A minibinder against Staphylococcus aureus farnesyl pyrophosphate synthetase

The surface that this binder covers on Staphylococcus aureus farnesyl pyrophosphate synthetase is largely helical, with aromatic and aliphatic side chains bordered by loops that carry lysines and arginines. The binder is an 87-residue helical miniprotein. All structures and binding outcomes described here are computed predictions, and none comes from an experiment.

Target sequence: MAKLNMNNEIKKVEQRLEKAIKSKDSVLEQASLHLLSSGGKRVRPAFVILSSQFGKDEQTSEQTYQVAVALELIHMATLVHDDVIDKSDKRRGKLTISKKWDQTTAILTGNFFIGIRT

Starting binder sequence: QRRLSPRLRRRLRRFFREVPRVLRENGYDSYEVEEFEELVEDLIDDDDDEDDVFDARDFGLLVLALYALGPDRLRRFIRRRFRRFFA

This is the structural model for those sequences.
Amino acid sequence: MAKLNMNNEIKKVEQRLEKAIKSKDSVLEQASLHLLSSGGKRVRPAFVILSSQFGKDEQTSEQTYQVAVALELIHMATLVHDDVIDKSDKRRGKLTISKKWDQTTAILTGNFFIGIRT
Amino acid sequence: QRRLSPRLRRRLRRFFREVPRVLRENGYDSYEVEEFEELVEDLIDDDDDEDDVFDARDFGLLVLALYALGPDRLRRFIRRRFRRFFA
């Protein structure tokens, strides 16, 4: 049985995240990309992908990727909003969205993540 | 910082420790179950990670993902474990 390549699966999720955060508002897109590009362990997408491997199909379905994307977007919204509440200056070694732009941008970016439909 | 209460953390560990057992009893590949166990341990036991505090919302969303994507036997186990929330 072929082993799952989790690095490749996470790359597929990250590509979908990049597509999902596109916006006509360039500030929202830039702020979103700032957080997305700062990295992360992607533990929640990995969990979703592994959970799906216990189903009938060995290949990860598009629905599974979209569930993984949705959970990661919710997580990212939580991070942004928590940084605002906690008045944090840095996350993952980079300035928070509040510090790089402003508090309003950070709140709107977190709300944007929650509003994305996958 | 948001952190899991000791009681909730203990319940989560008990629940996630039982998931691998249920999967093995239903014939799933030991390698994939071991990867699942390692991931769960990273999620629950590493609460010193400043970027990734696991909370009750995370637990709920992950259980929902298991329920939606997992096999019928796991769905039954989840329903049994959370019966009073489905009543």

Each variant carries one or two replacements in the binder and is compared with the reference, the best design up to that point, from which it is made.

If we introduce L61I, the prediction is looser binding. In the starting design, Leu61 of binder helix 3 rests against target Leu71 and Ile74. The variant cannot be placed reliably on the target, so its contacts are unknown. Isoleucine is similarly hydrophobic but branches nearer the backbone, which may suit this helical site less well.

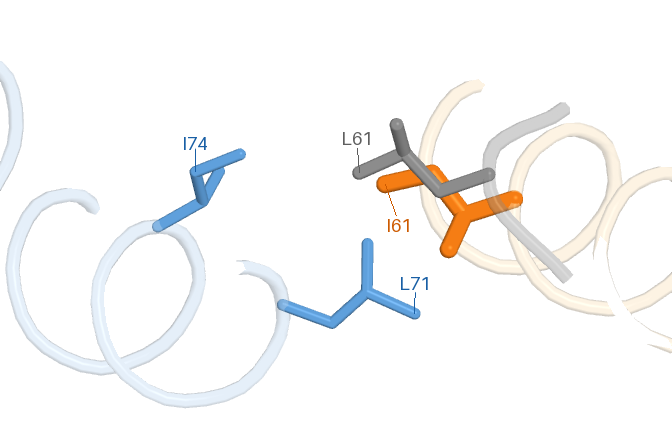
Binder replacement L61I is shown with the old side chain in gray, the new one in orange, and target Leu71 and Ile74 in blue. The close-ups each come from a single predicted structure, whose polar contacts are dashed; only those that persist from model to model count as bonds in the text.

The Y31E and F36W variant gains predicted affinity and becomes the reference. Both positions lie in binder helix 2. Where Tyr31 leans against target Lys3, Glu31 forms a salt bridge with it. Binder Phe36 touches target Phe47 and Phe54; the larger Trp36 keeps both, reaches target Leu50 and Ser51, and hydrogen bonds to that serine, as a phenyl ring cannot. Either replacement, or both, could account for the gain.

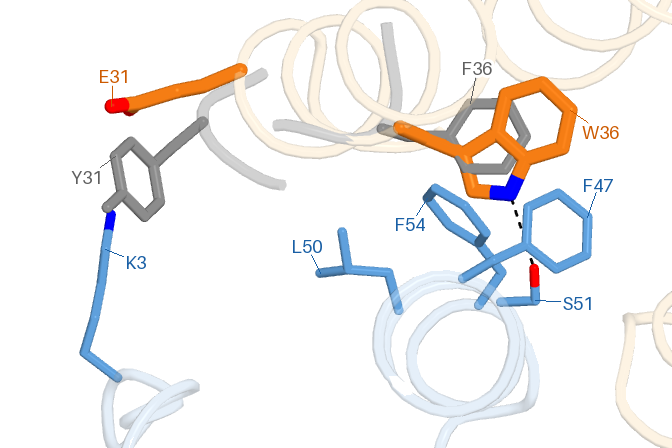
F36W and Y31E are shown with target Lys3, Phe47, Leu50, Ser51 and Phe54.

The combined R57N and P71S change greatly hurts modelled binding and is discarded. In the reference, Arg57 of binder helix 3 hydrogen bonds to target Thr78, and Pro71, in a binder loop, lies against target Phe54. The variant has no dependable bound arrangement. Asparagine may be too short to stand in for arginine, and serine may loosen the loop, but these effects cannot be separated.

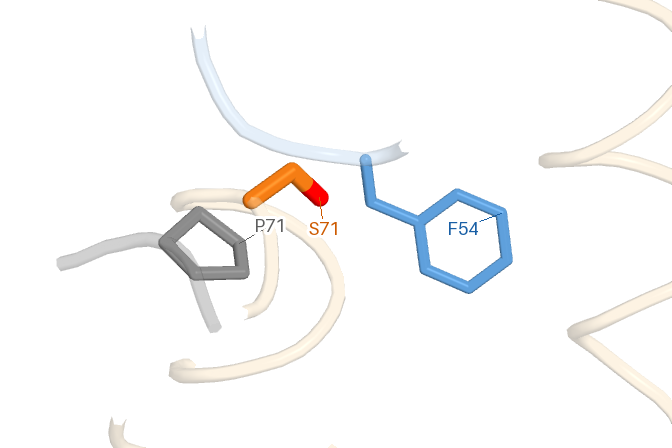
P71S is shown with target Phe54.

The L23V variant is set against the reference, and its computed binding is superior, so it is carried forward. Both leucine and valine at this position in binder helix 1 contact target Phe54. With valine, binder Val19 also reaches that ring, binder Tyr28 meets target Gly55, and binder Glu32 leaves target Phe54 for Leu4, although a salt bridge between binder Arg2 and target Asp86 is lost. The smaller side chain plausibly lets helix 1 settle more closely around the ring.

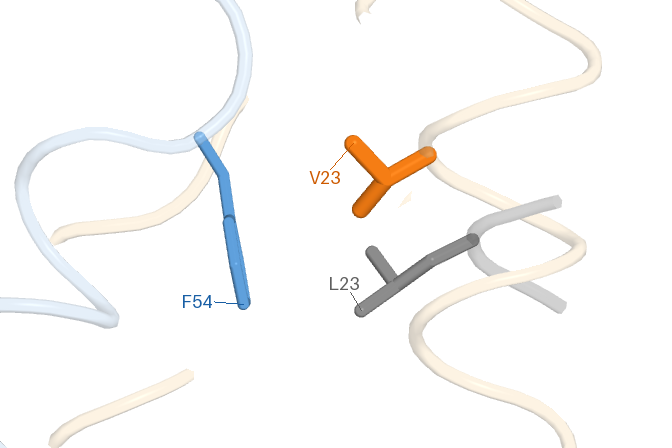
L23V is shown with target Phe54.

Together, V23L and R57Y are expected to leave the binder holding the target far less tightly, and neither is kept. Binder Leu23 still touches target Phe54, but the contacts of binder Val19 with that ring and of binder Glu32 with target Leu4 disappear. Binder Tyr57 loses the arginine's hydrogen bond to target Thr78 and finds no lasting partner. Undoing the preceding replacement likely explains part of the decline, and the tyrosine may add to it.

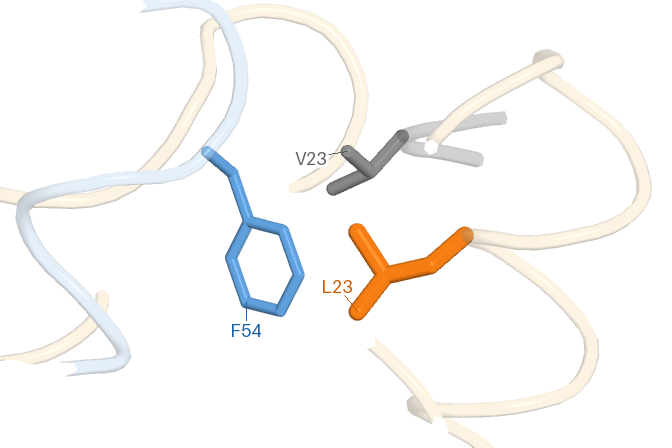
V23L is shown with target Phe54.

Under E32A and P71S, the interface is predicted to become weaker, and the reference stands. Glu32 of binder helix 2 hydrogen bonds to the backbone of target Leu4 and lies against target Leu4, Leu50 and Gln53, whereas alanine retains only the glutamine contact. Binder Ser71 merely grazes target Phe54 and Gly55, and binder Leu66 leaves target Phe47. Both replacements thin the interface, so either may be responsible.

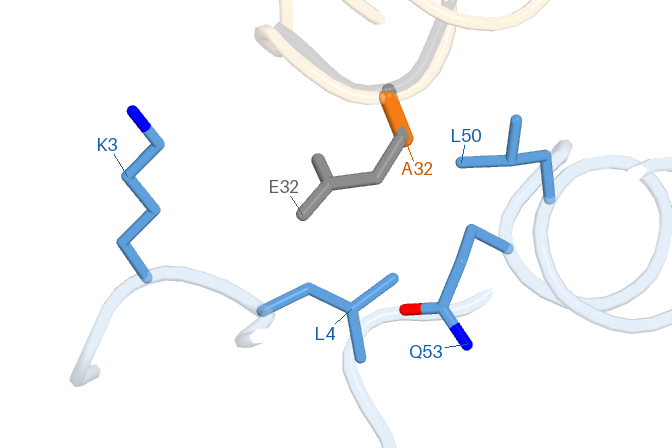
E32A is shown with target Lys3, Leu4, Leu50 and Gln53.

If we introduce L69F, we see much looser modelled binding, and the leucine stays. Leu69 of binder helix 3 sits against target Ser52 and Thr64 and makes a backbone hydrogen bond with target Lys56. Phenylalanine keeps the first two contacts and adds target Val67, but lacks the hydrogen bond. Its rigid ring may be too bulky for this space, a reminder that touching another residue need not mean fitting better.

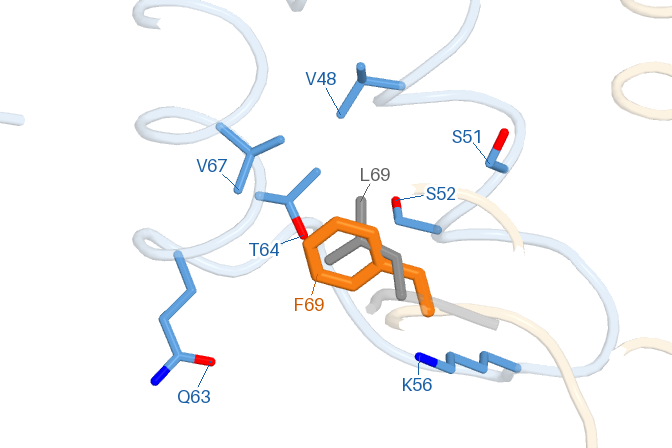
L69F is shown with target Val48, Ser51, Ser52, Lys56, Gln63, Thr64 and Val67.

The W36F and G70A variant loses predicted affinity and is set aside. Binder Phe36 keeps target Phe47, Leu50 and Phe54 but gives up both packing and hydrogen bonding with target Ser51, while binder Val40 parts from target Phe47. Binder loop position 70 has no persistent target contact as glycine or alanine. This points to the value of tryptophan, although alanine could also strain the loop.

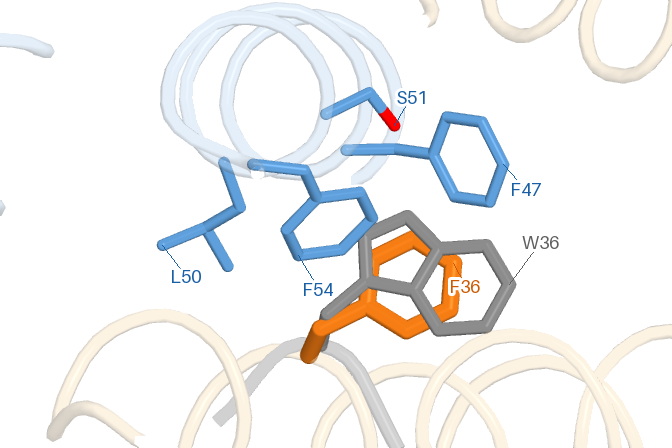
W36F is shown with target Phe47, Leu50, Ser51 and Phe54.

The V19Y and L62I change severely hurts computed binding and is not retained. In the reference, binder Val19 in helix 1 contacts target Phe54, and binder Leu62 in helix 3 contacts target Phe47. No trustworthy placement emerges for the variant. Tyrosine might crowd the first site, and isoleucine might fit the second poorly, but both ideas are conjecture.

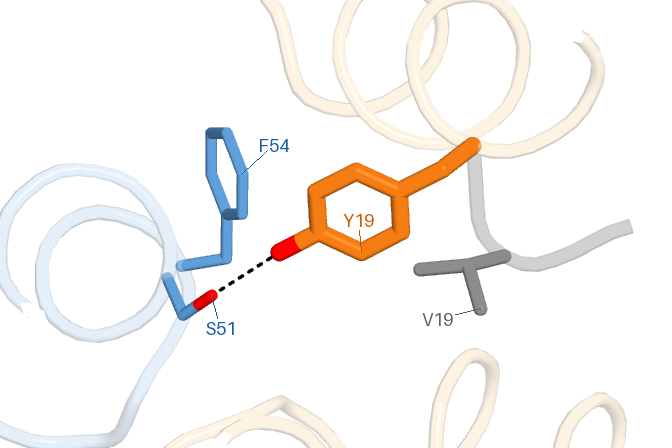
V19Y is shown with target Ser51 and Phe54.

Set against the reference, the D46M and V53P variant shows superior predicted binding and takes its place. Asp46 of binder helix 2 has no stable target partner, whereas the nonpolar Met46 reaches target Val43. In the following binder loop, Val53 only brushes target Arg44, while Pro53 hydrogen bonds to it through the backbone and rests on target Leu79. Nearby, binder Asp51 loses its salt bridges to target Arg91 and Arg92, but hydrogen bonds involving the backbone link binder Glu50 and Asp51 to those arginines, and binder Arg57 pairs with target Asp82. Added hydrophobic contact and a stiffer loop may both contribute.

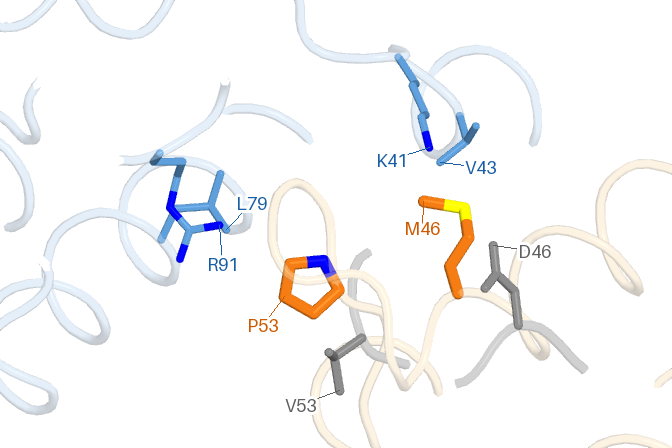
V53P and D46M are shown with target Lys41, Val43, Leu79 and Arg91.

V19S with E31D is expected to leave the binder attached far less tightly, so the reference is unchanged. Binder Val19 ordinarily touches target Phe54, and binder Glu31 pairs with target Lys3. The variant's position is too uncertain to assign contacts. Serine offers an aromatic ring little nonpolar surface, and aspartate preserves charge with less reach, so either could be costly.

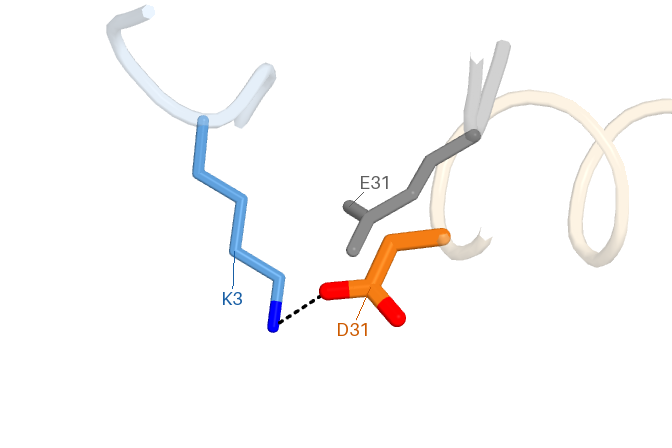
E31D is shown with target Lys3.

Under Y28K and D29N, the modelled interface becomes neither appreciably stronger nor weaker, and the pair is not adopted. Both positions lie in the binder loop between helices 1 and 2. Lys28 loses the tyrosine's contact with target Gly55, and neither Asp29 nor Asn29 engages the target consistently. These side chains appear to contribute little.

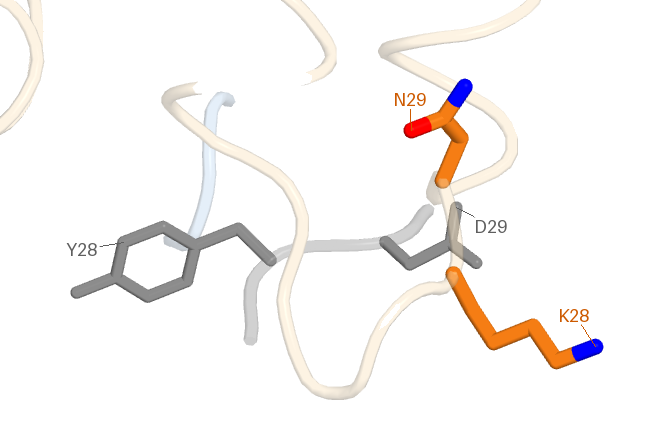
Y28K and D29N are shown with the old binder laid onto the new pose and no target residue near enough to draw.

If we introduce Y28K and L39A, predicted binding holds about steady, and the reference is retained. Here binder Lys28 lies against target Phe54 and hydrogen bonds to the backbone of target Gly55. Leu39 of binder helix 2 contacts target Val43, Ala46 and Phe47, while alanine only skims target Val43 and Leu50. Elsewhere, binder Glu32 and Val33 lose contacts, and binder Leu43 and Leu66 gain them. Either Leu39 is dispensable or the new contacts offset its loss.

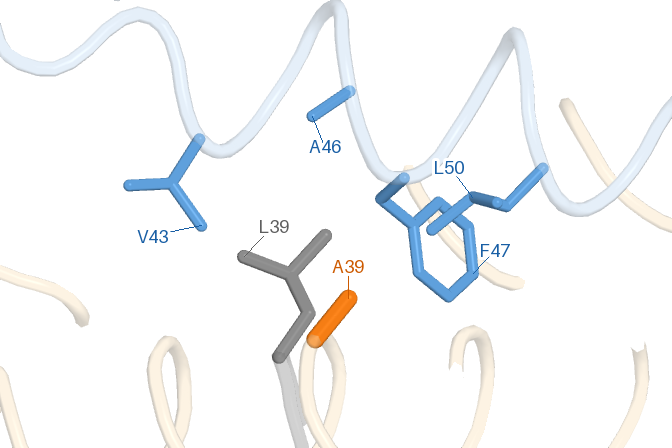
L39A is shown with target Val43, Ala46, Phe47 and Leu50.

The V40G and D42E variant loses computed affinity and is dropped. In binder helix 2, Gly40 forfeits the valine's contact with target Phe47, and Glu42 makes only glancing contact with target Val43, where Asp42 has no regular partner. Binder Leu66 also shifts from target Phe47 to Phe54, and binder Arg57 loses its salt bridge to target Asp82. Glycine, which removes packing and tends to destabilize helices, is the likelier cause, though it is not tested alone.

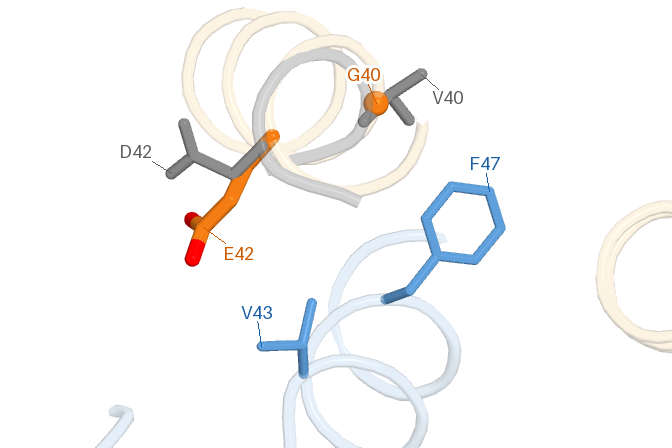
V40G and D42E are shown with target Val43 and Phe47.

The E35M and L61R change sharply hurts predicted binding and is rejected. Met35 of binder helix 2 touches target Leu50 as the glutamate does, and binder Arg61 still meets target Leu71 and Ile74, so the direct contacts do not explain the result. Placing a charge against those nonpolar side chains may be costly. Farther away, the losses include the hydrogen bond from binder Trp36 to target Ser51.

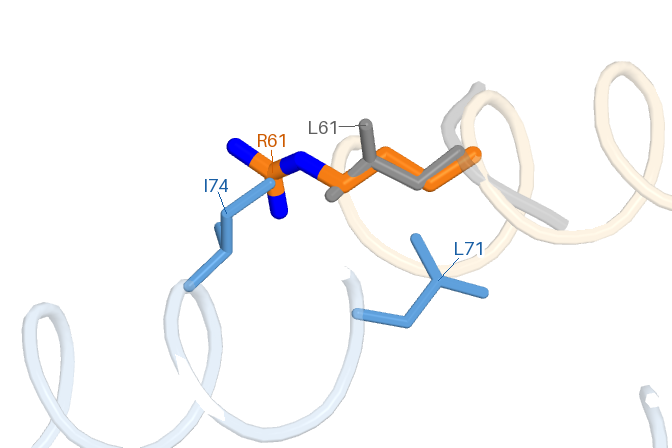
L61R is shown with target Leu71 and Ile74.

The V33I and L69F variant is compared with the reference, and its modelled binding is far inferior. Val33 of binder helix 2 touches target Phe54, but Ile33 holds no contact. Binder Leu69 now lies among target Ser52, Gln63, Thr64 and Val67, of which phenylalanine keeps only the valine. Binder Trp36 again loses its hydrogen bond. Since L69F alone is very damaging in an earlier reference, it could explain much of this decline, and neither replacement is kept.

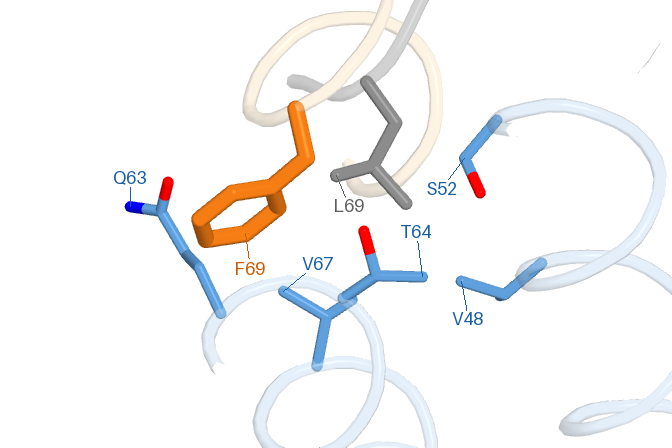
L69F is shown with target Val48, Ser52, Gln63, Thr64 and Val67.

The best design overall carries L23V, Y31E, F36W, D46M and V53P. It is predicted to bind far better than the starting design, and its interface is modelled with confidence.

Final binder sequence: QRRLSPRLRRRLRRFFREVPRVVRENGYDSEEVEEWEELVEDLIDMDDDEDDPFDARDFGLLVLALYALGPDRLRRFIRRRFRRFFA

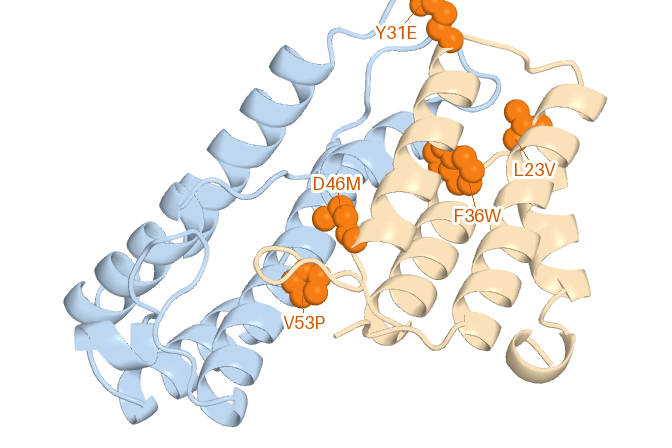
The final complex is shown with the target in pale blue, the binder in pale orange, and side chains that differ from the start as orange spheres.

The predictions favor a binder that surrounds target Phe47 and Phe54 with closely fitted nonpolar side chains. On the binder, this means tryptophan at position 36, which also hydrogen bonds to target Ser51, and valine rather than leucine at 23. Paired replacements further suggest keeping binder Val19, Val40, Leu62 and Pro71. Leucine is preferred at binder position 61, against target Leu71 and Ile74, and at 69, beside target Ser52 and Thr64.

Around this core, again on evidence from paired replacements, the favored binder has Glu31 facing target Lys3, Glu32 along target Leu4, Met46 on target Val43, Pro53 near target Arg44 and Leu79, and Arg57 reaching target Thr78 and Asp82. Binder positions 28, 29 and perhaps 39 appear more tolerant. The predictions argue most directly against isoleucine at binder position 61 and phenylalanine at 69, and more tentatively against a charge at 61, glycine at 40, tyrosine or serine at 19, and loss of the arginine at 57.